The starting design is a 113-residue nanobody directed at Prp, a ribosomal processing cysteine protease from Bacillota. All structures and binding effects described here are computed, not measured. Residues are numbered sequentially along each chain, without an antibody numbering scheme.

Target: MISVAITKRNNQYYSILFDGHAGYDDAGYDIVCSAVSVLVLNTINSIEKFTDDAMTTEFVEEDGHIFTTFPESLSEKSQVLLDAMLLGLEEIQKQYGDEYISLLYKEV

Starting nanobody: QVQLQESGGGLVQPGGSLRLSCAASGTTDEILYMGWYRQAPGKERELVASINIEGHTNYAESVEGRFTISRDNVKNTLYLQMNSLKPEDTAMYYCRDFENPSWGQGTQVTVSS

The nanobody lies across a face of Prp made mostly of β-strands. In CDR1, Leu32 rests against target Leu104 and Lys106, while Tyr33 covers target Leu17 and hydrogen-bonds to Asp19. CDR2 forms hydrogen bonds with target Ser3, Asp19 and Ser102. In CDR3, Phe98 meets target Leu17 and Phe67, and Arg96 and Glu99 form salt bridges with target Glu58 and Lys106, respectively. Each mutant is built from and compared with the template, the best design up to that point.

## Mutant 1: position 30

Changing glutamate 30 to proline in CDR1 leaves predicted binding essentially unchanged, and the edit is dropped. Both residues hydrogen-bond to target Lys106 through their backbone, which may explain why the side chain matters little. New contacts from binder Asn58 and Tyr59 to target His21 bring no clear benefit.

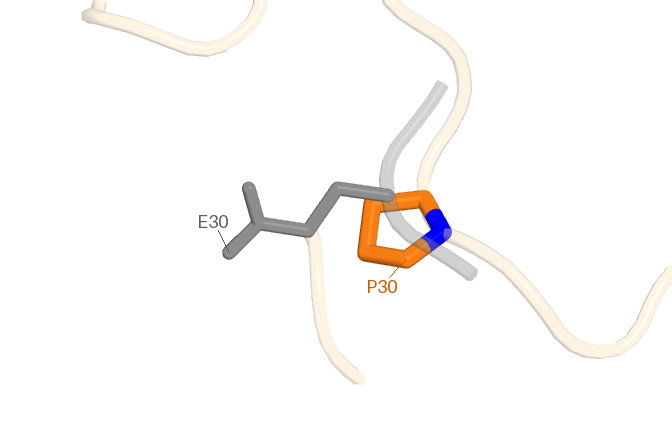
Glutamate 30 to proline, with the old side chain gray and the new one orange; target residues, blue in these close-ups, are too distant to appear here. In every panel, a dashed line is a polar contact in that particular model; a bond that most other predictions lack is treated as absent in the text.

## Mutant 2: position 96

The CDR3 edit arginine 96 to tyrosine is predicted to impair binding and is discarded. Arg96 pairs with target Glu58 and lies against Phe67. The mutant cannot be placed reliably on Prp, plausibly because a neutral ring cannot replace the salt bridge.

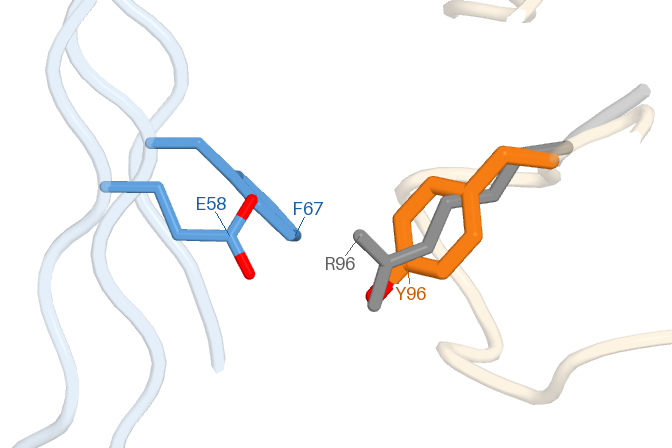
Arginine 96 to tyrosine, with target Glu58 and Phe67.

## Mutant 3: positions 56 and 98

With histidine 56 to tyrosine in CDR2 and phenylalanine 98 to tyrosine in CDR3, the modelled interaction gets stronger, and this mutant becomes the template. Tyr56 keeps the contact with target Met1 and also reaches Ser102. Tyr98 stays against target Leu17 and Phe67 while adding contact and a hydrogen bond with His65. Elsewhere, binder Tyr33 gains a hydrogen bond to target Ser3. This comparison alone cannot divide the credit between the edits.

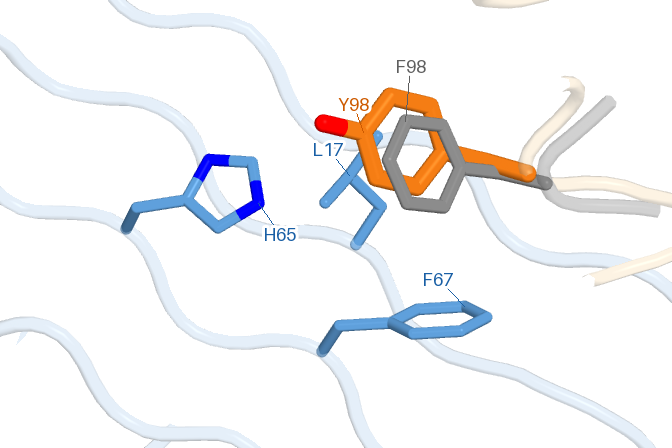
Phenylalanine 98 to tyrosine, with target Leu17, His65 and Phe67.

## Mutant 4: position 99

Shortening glutamate 99 to aspartate in CDR3 gives a mutant that is superior by the score and is adopted as the template. The salt bridge to target Lys106 survives, although a backbone hydrogen bond to Arg9 is lost. Binder Leu32 and Ile53 gain contacts with target Tyr105 and Leu104, respectively, so the shorter acid may let the other loops settle closer.

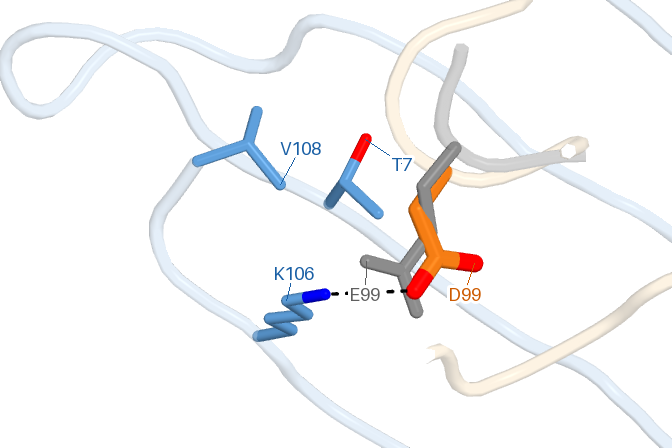
Glutamate 99 to aspartate, with target Thr7, Lys106 and Val108.

## Mutant 5: position 99

Aspartate 99 to phenylalanine is predicted to impair binding severely, so Asp99 stays. No dependable binding arrangement emerges. The likely cause is that a bulky, uncharged ring replaces the partner of target Lys106.

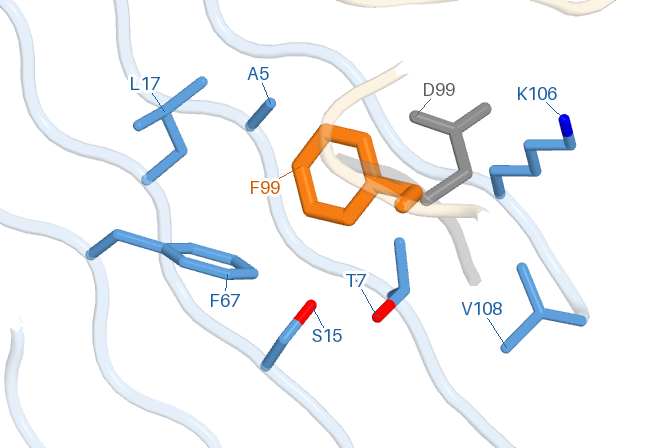
Aspartate 99 to phenylalanine, with nearby target residues including Thr7, Lys106 and Val108.

## Mutant 6: position 33

After the CDR1 edit tyrosine 33 to glutamate, the modelled interaction gets weaker, and the template is kept. Tyr33 spreads over target Ser3, Ala5, Leu17 and Asp19 and hydrogen-bonds to the last. Glutamate retains only the Leu17 contact and puts negative charge near Asp19, so lost coverage and repulsion probably both contribute.

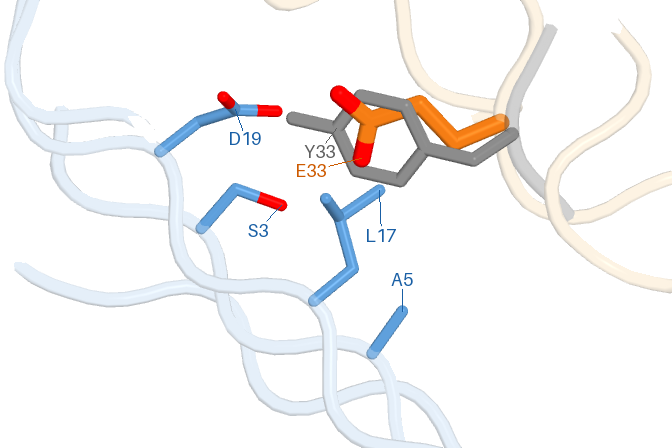
Tyrosine 33 to glutamate, with target Ser3, Ala5, Leu17 and Asp19.

## Mutant 7: position 96

The arginine 96 to glycine mutant is far inferior by the score and is set aside. Its position on Prp is uncertain. Glycine has no side chain to pair with target Glu58 or cover Phe67, and it may also loosen the base of CDR3.

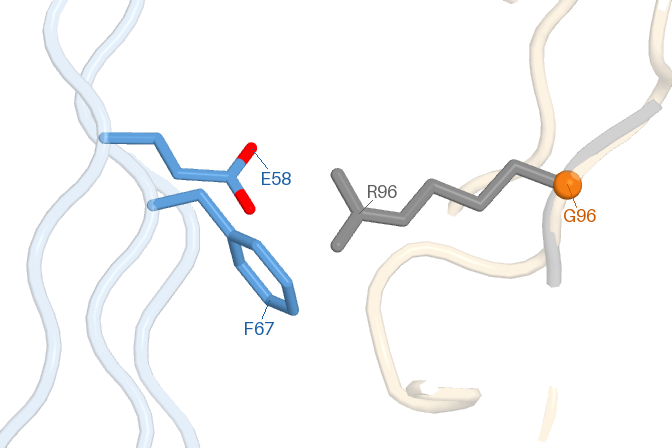
Arginine 96 to glycine, superimposed on the template's pose, with target Glu58 and Phe67.

## Mutant 8: position 98

Converting tyrosine 98 to arginine makes the modelled interaction much weaker, and Tyr98 is retained. The prediction settles on no credible complex. A flexible, charged side chain presumably suits the greasy surface of target Leu17 and Phe67 poorly, and may not reproduce the hydrogen bond to His65.

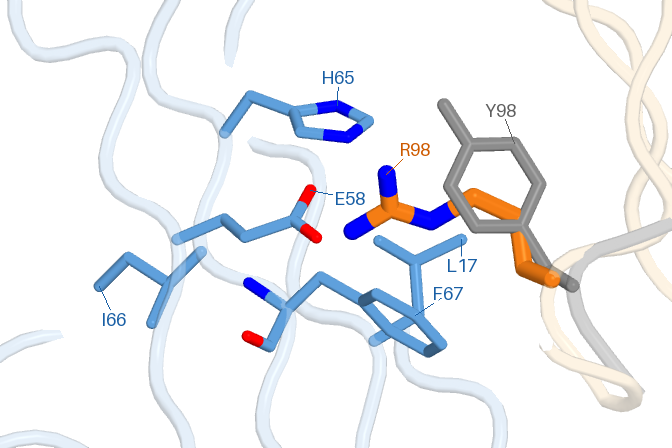
Tyrosine 98 to arginine, superimposed on the template's pose, with target residues including Leu17, His65 and Phe67.

## Mutant 9: position 32

Leucine 32 to isoleucine, in CDR1, is predicted to impair binding and is not kept. Leucine touches target Leu104, Tyr105 and Lys106, whereas isoleucine reaches only Lys106. The side chains are equal in size, so branching nearer the backbone appears to fit this strand less well.

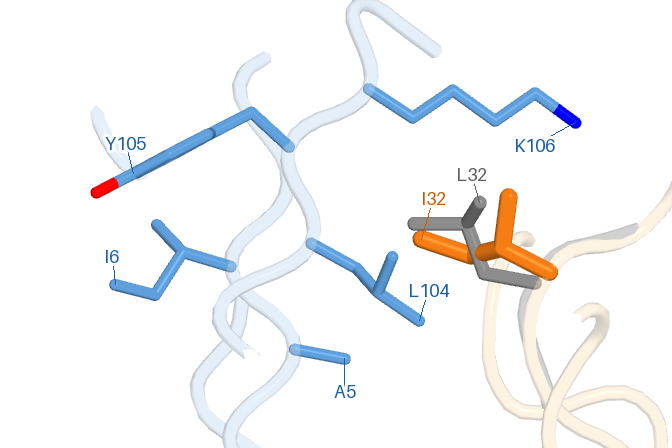
Leucine 32 to isoleucine, with target residues including Leu104, Tyr105 and Lys106.

## Mutant 10: position 99

For aspartate 99 to tryptophan, the modelled interaction gets far weaker, and the template stands. As with phenylalanine, no trustworthy placement is found. Both results suggest that added aromatic surface cannot compensate for losing the salt bridge to target Lys106.

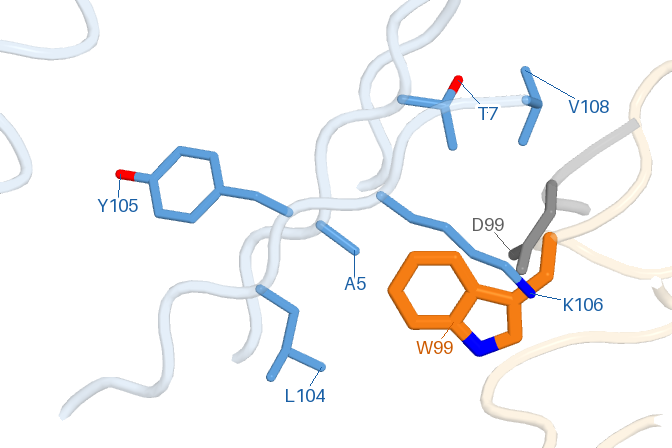
Aspartate 99 to tryptophan, with target residues including Thr7, Lys106 and Val108.

## Mutant 11: position 98

Tyrosine 98 to leucine proves markedly inferior by the score and is dropped. Leucine still meets target Leu17 and Phe67 but loses all contact with His65, including the hydrogen bond. Hydrophobic character alone seems insufficient without the breadth and reach of a ring.

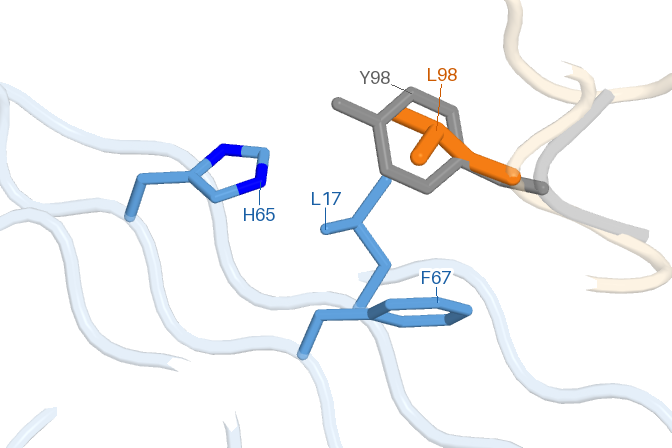
Tyrosine 98 to leucine, with target Leu17, His65 and Phe67.

## Mutant 12: position 33

A large predicted loss of binding follows the edit tyrosine 33 to lysine, which is rejected. Lysine could in principle pair with target Asp19, yet the mutant has no well-defined bound position. A slender, charged chain probably cannot replace the ring over target Ala5 and Leu17.

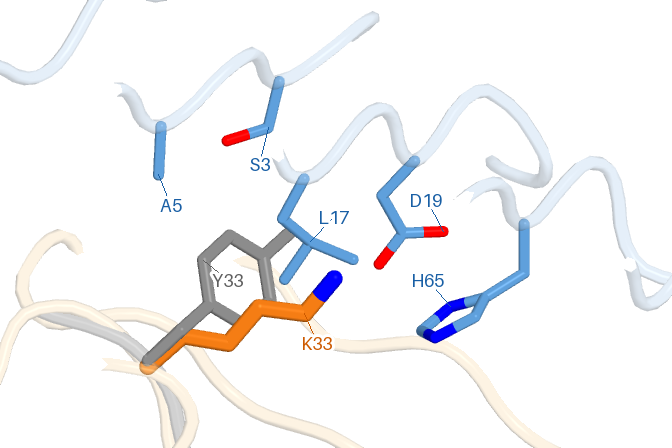
Tyrosine 33 to lysine, superimposed on the template's pose, with target residues including Ala5, Leu17 and Asp19.

## Mutant 13: position 33

Changing tyrosine 33 to leucine greatly weakens the modelled interaction, so Tyr33 remains. Leucine touches target Leu17 and Asp19 but loses the hydrogen bond and the reach to Ser3 and Ala5. Binder Asn100 and Pro101 also lose contact with target Arg9 and Tyr14, respectively. The site seems to need both a ring and a polar tip, although the contacts do not clearly explain why leucine fares worse than glutamate.

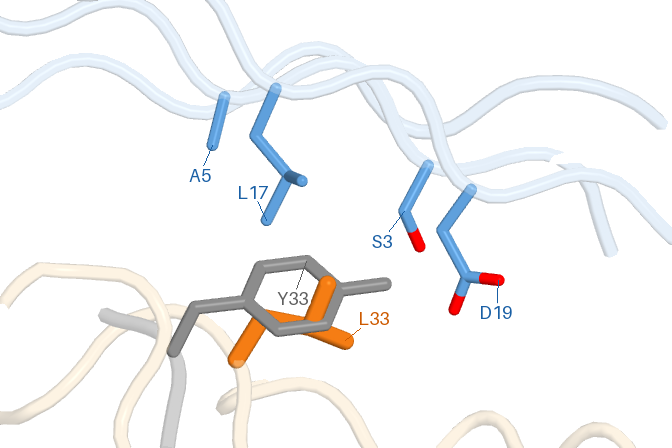
Tyrosine 33 to leucine, with target Ser3, Ala5, Leu17 and Asp19.

## Mutant 14: positions 32 and 100

Combining leucine 32 to isoleucine with asparagine 100 to aspartate in CDR3 is predicted to impair binding, and neither edit is kept. Ile32 again misses target Leu104 and Tyr105. Asn100 hydrogen-bonds to target Arg9, whereas Asp100 makes no lasting contact despite its complementary charge. Because Ile32 is already unfavorable alone, the effect of Asp100 remains unclear.

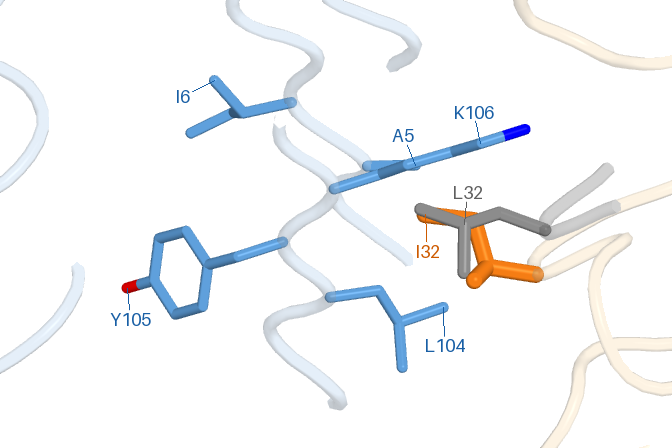
Leucine 32 to isoleucine in the double mutant, with target residues including Leu104, Tyr105 and Lys106.

## Mutant 15: position 98

Reverting tyrosine 98 to phenylalanine is inferior by the score, and the template is unchanged. The ring still touches target Leu17, His65 and Phe67, but the hydrogen bond to His65 disappears, and binder Asp99 sits less snugly against target Lys106. This isolates the hydroxyl and suggests that it contributes to the gain in mutant 3.

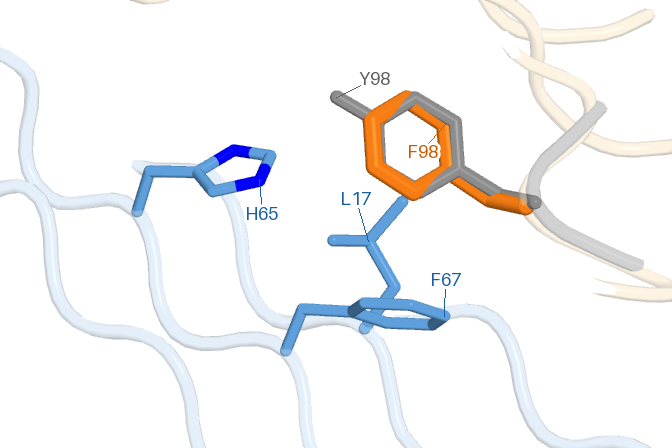
Tyrosine 98 to phenylalanine, with target Leu17, His65 and Phe67.

## Mutant 16: position 29

Aspartate 29 to glutamine, in CDR1, has no appreciable effect on predicted binding and is not carried forward. Glutamine keeps the contact with target Lys106 and adds a hydrogen bond to the backbone of Glu107. That bond may be worth little, or may be offset by the loss of negative charge near the lysine.

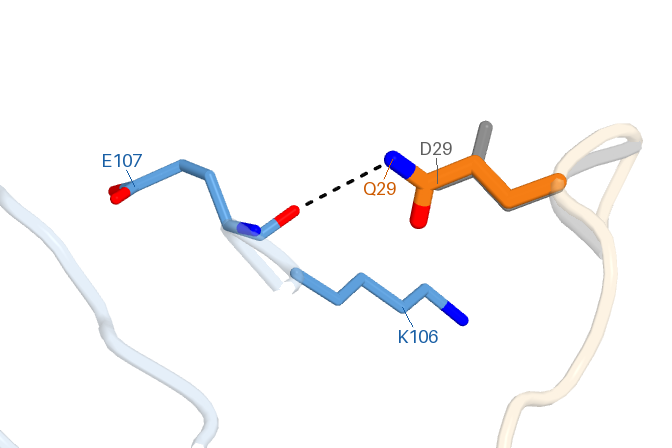
Aspartate 29 to glutamine, with target Lys106 and Glu107.

## Mutant 17: position 100

The edit asparagine 100 to tyrosine is predicted to improve binding, and the mutant becomes the template. The hydrogen bond to target Arg9 gives way to a backbone hydrogen bond with Tyr14 and contact with Val108. These gains apparently outweigh looser contacts elsewhere, including between binder Leu32 and target Tyr105. Binder Asp99 also fits less closely against target Lys106 but keeps its salt bridge.

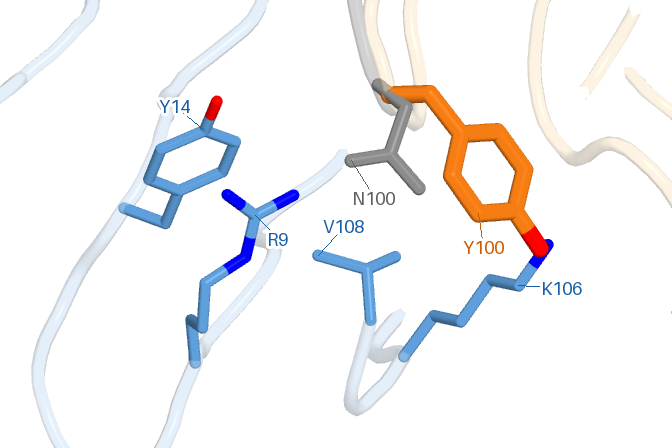
Asparagine 100 to tyrosine, with target Arg9, Tyr14, Lys106 and Val108.

## Final design and target preferences

Mutant 17 is the best design overall, far superior to the start by the score, and its interface is predicted with confidence. It carries histidine 56 to tyrosine, phenylalanine 98 to tyrosine, glutamate 99 to aspartate and asparagine 100 to tyrosine.

Final nanobody: QVQLQESGGGLVQPGGSLRLSCAASGTTDEILYMGWYRQAPGKERELVASINIEGYTNYAESVEGRFTISRDNVKNTLYLQMNSLKPEDTAMYYCRDYDYPSWGQGTQVTVSS

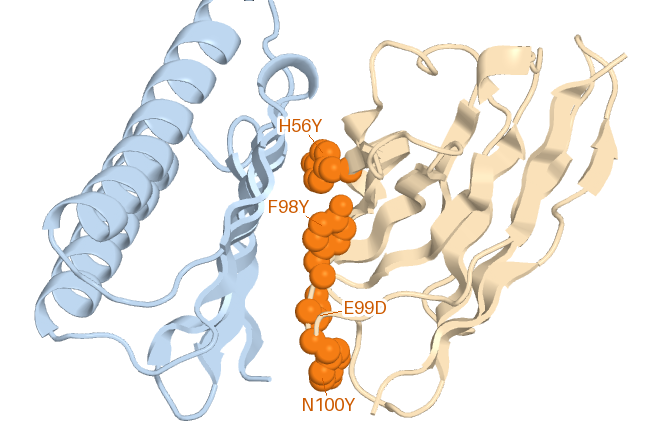
The final complex, with Prp pale blue, the nanobody pale orange and the side chains that differ from the start as orange spheres.

The predictions favor tyrosines at binder positions 33 and 98, their rings flanking target Leu17 and their hydroxyls available to Asp19 and His65, respectively. They also favor matched charges, with Arg96 facing target Glu58 and a short acid at position 99 facing Lys106. Leucine suits position 32 beside target Leu104, and tyrosine suits position 100 beside Val108. Tyr56 is compatible, though never tested alone, and positions 29 and 30 tolerate the substitutions tried.

The changes to avoid, according to the predictions, are charged or aliphatic replacements for Tyr33 or Tyr98, removal of the Tyr98 hydroxyl, isoleucine at position 32, and giving up either salt bridge, even for a large aromatic side chain.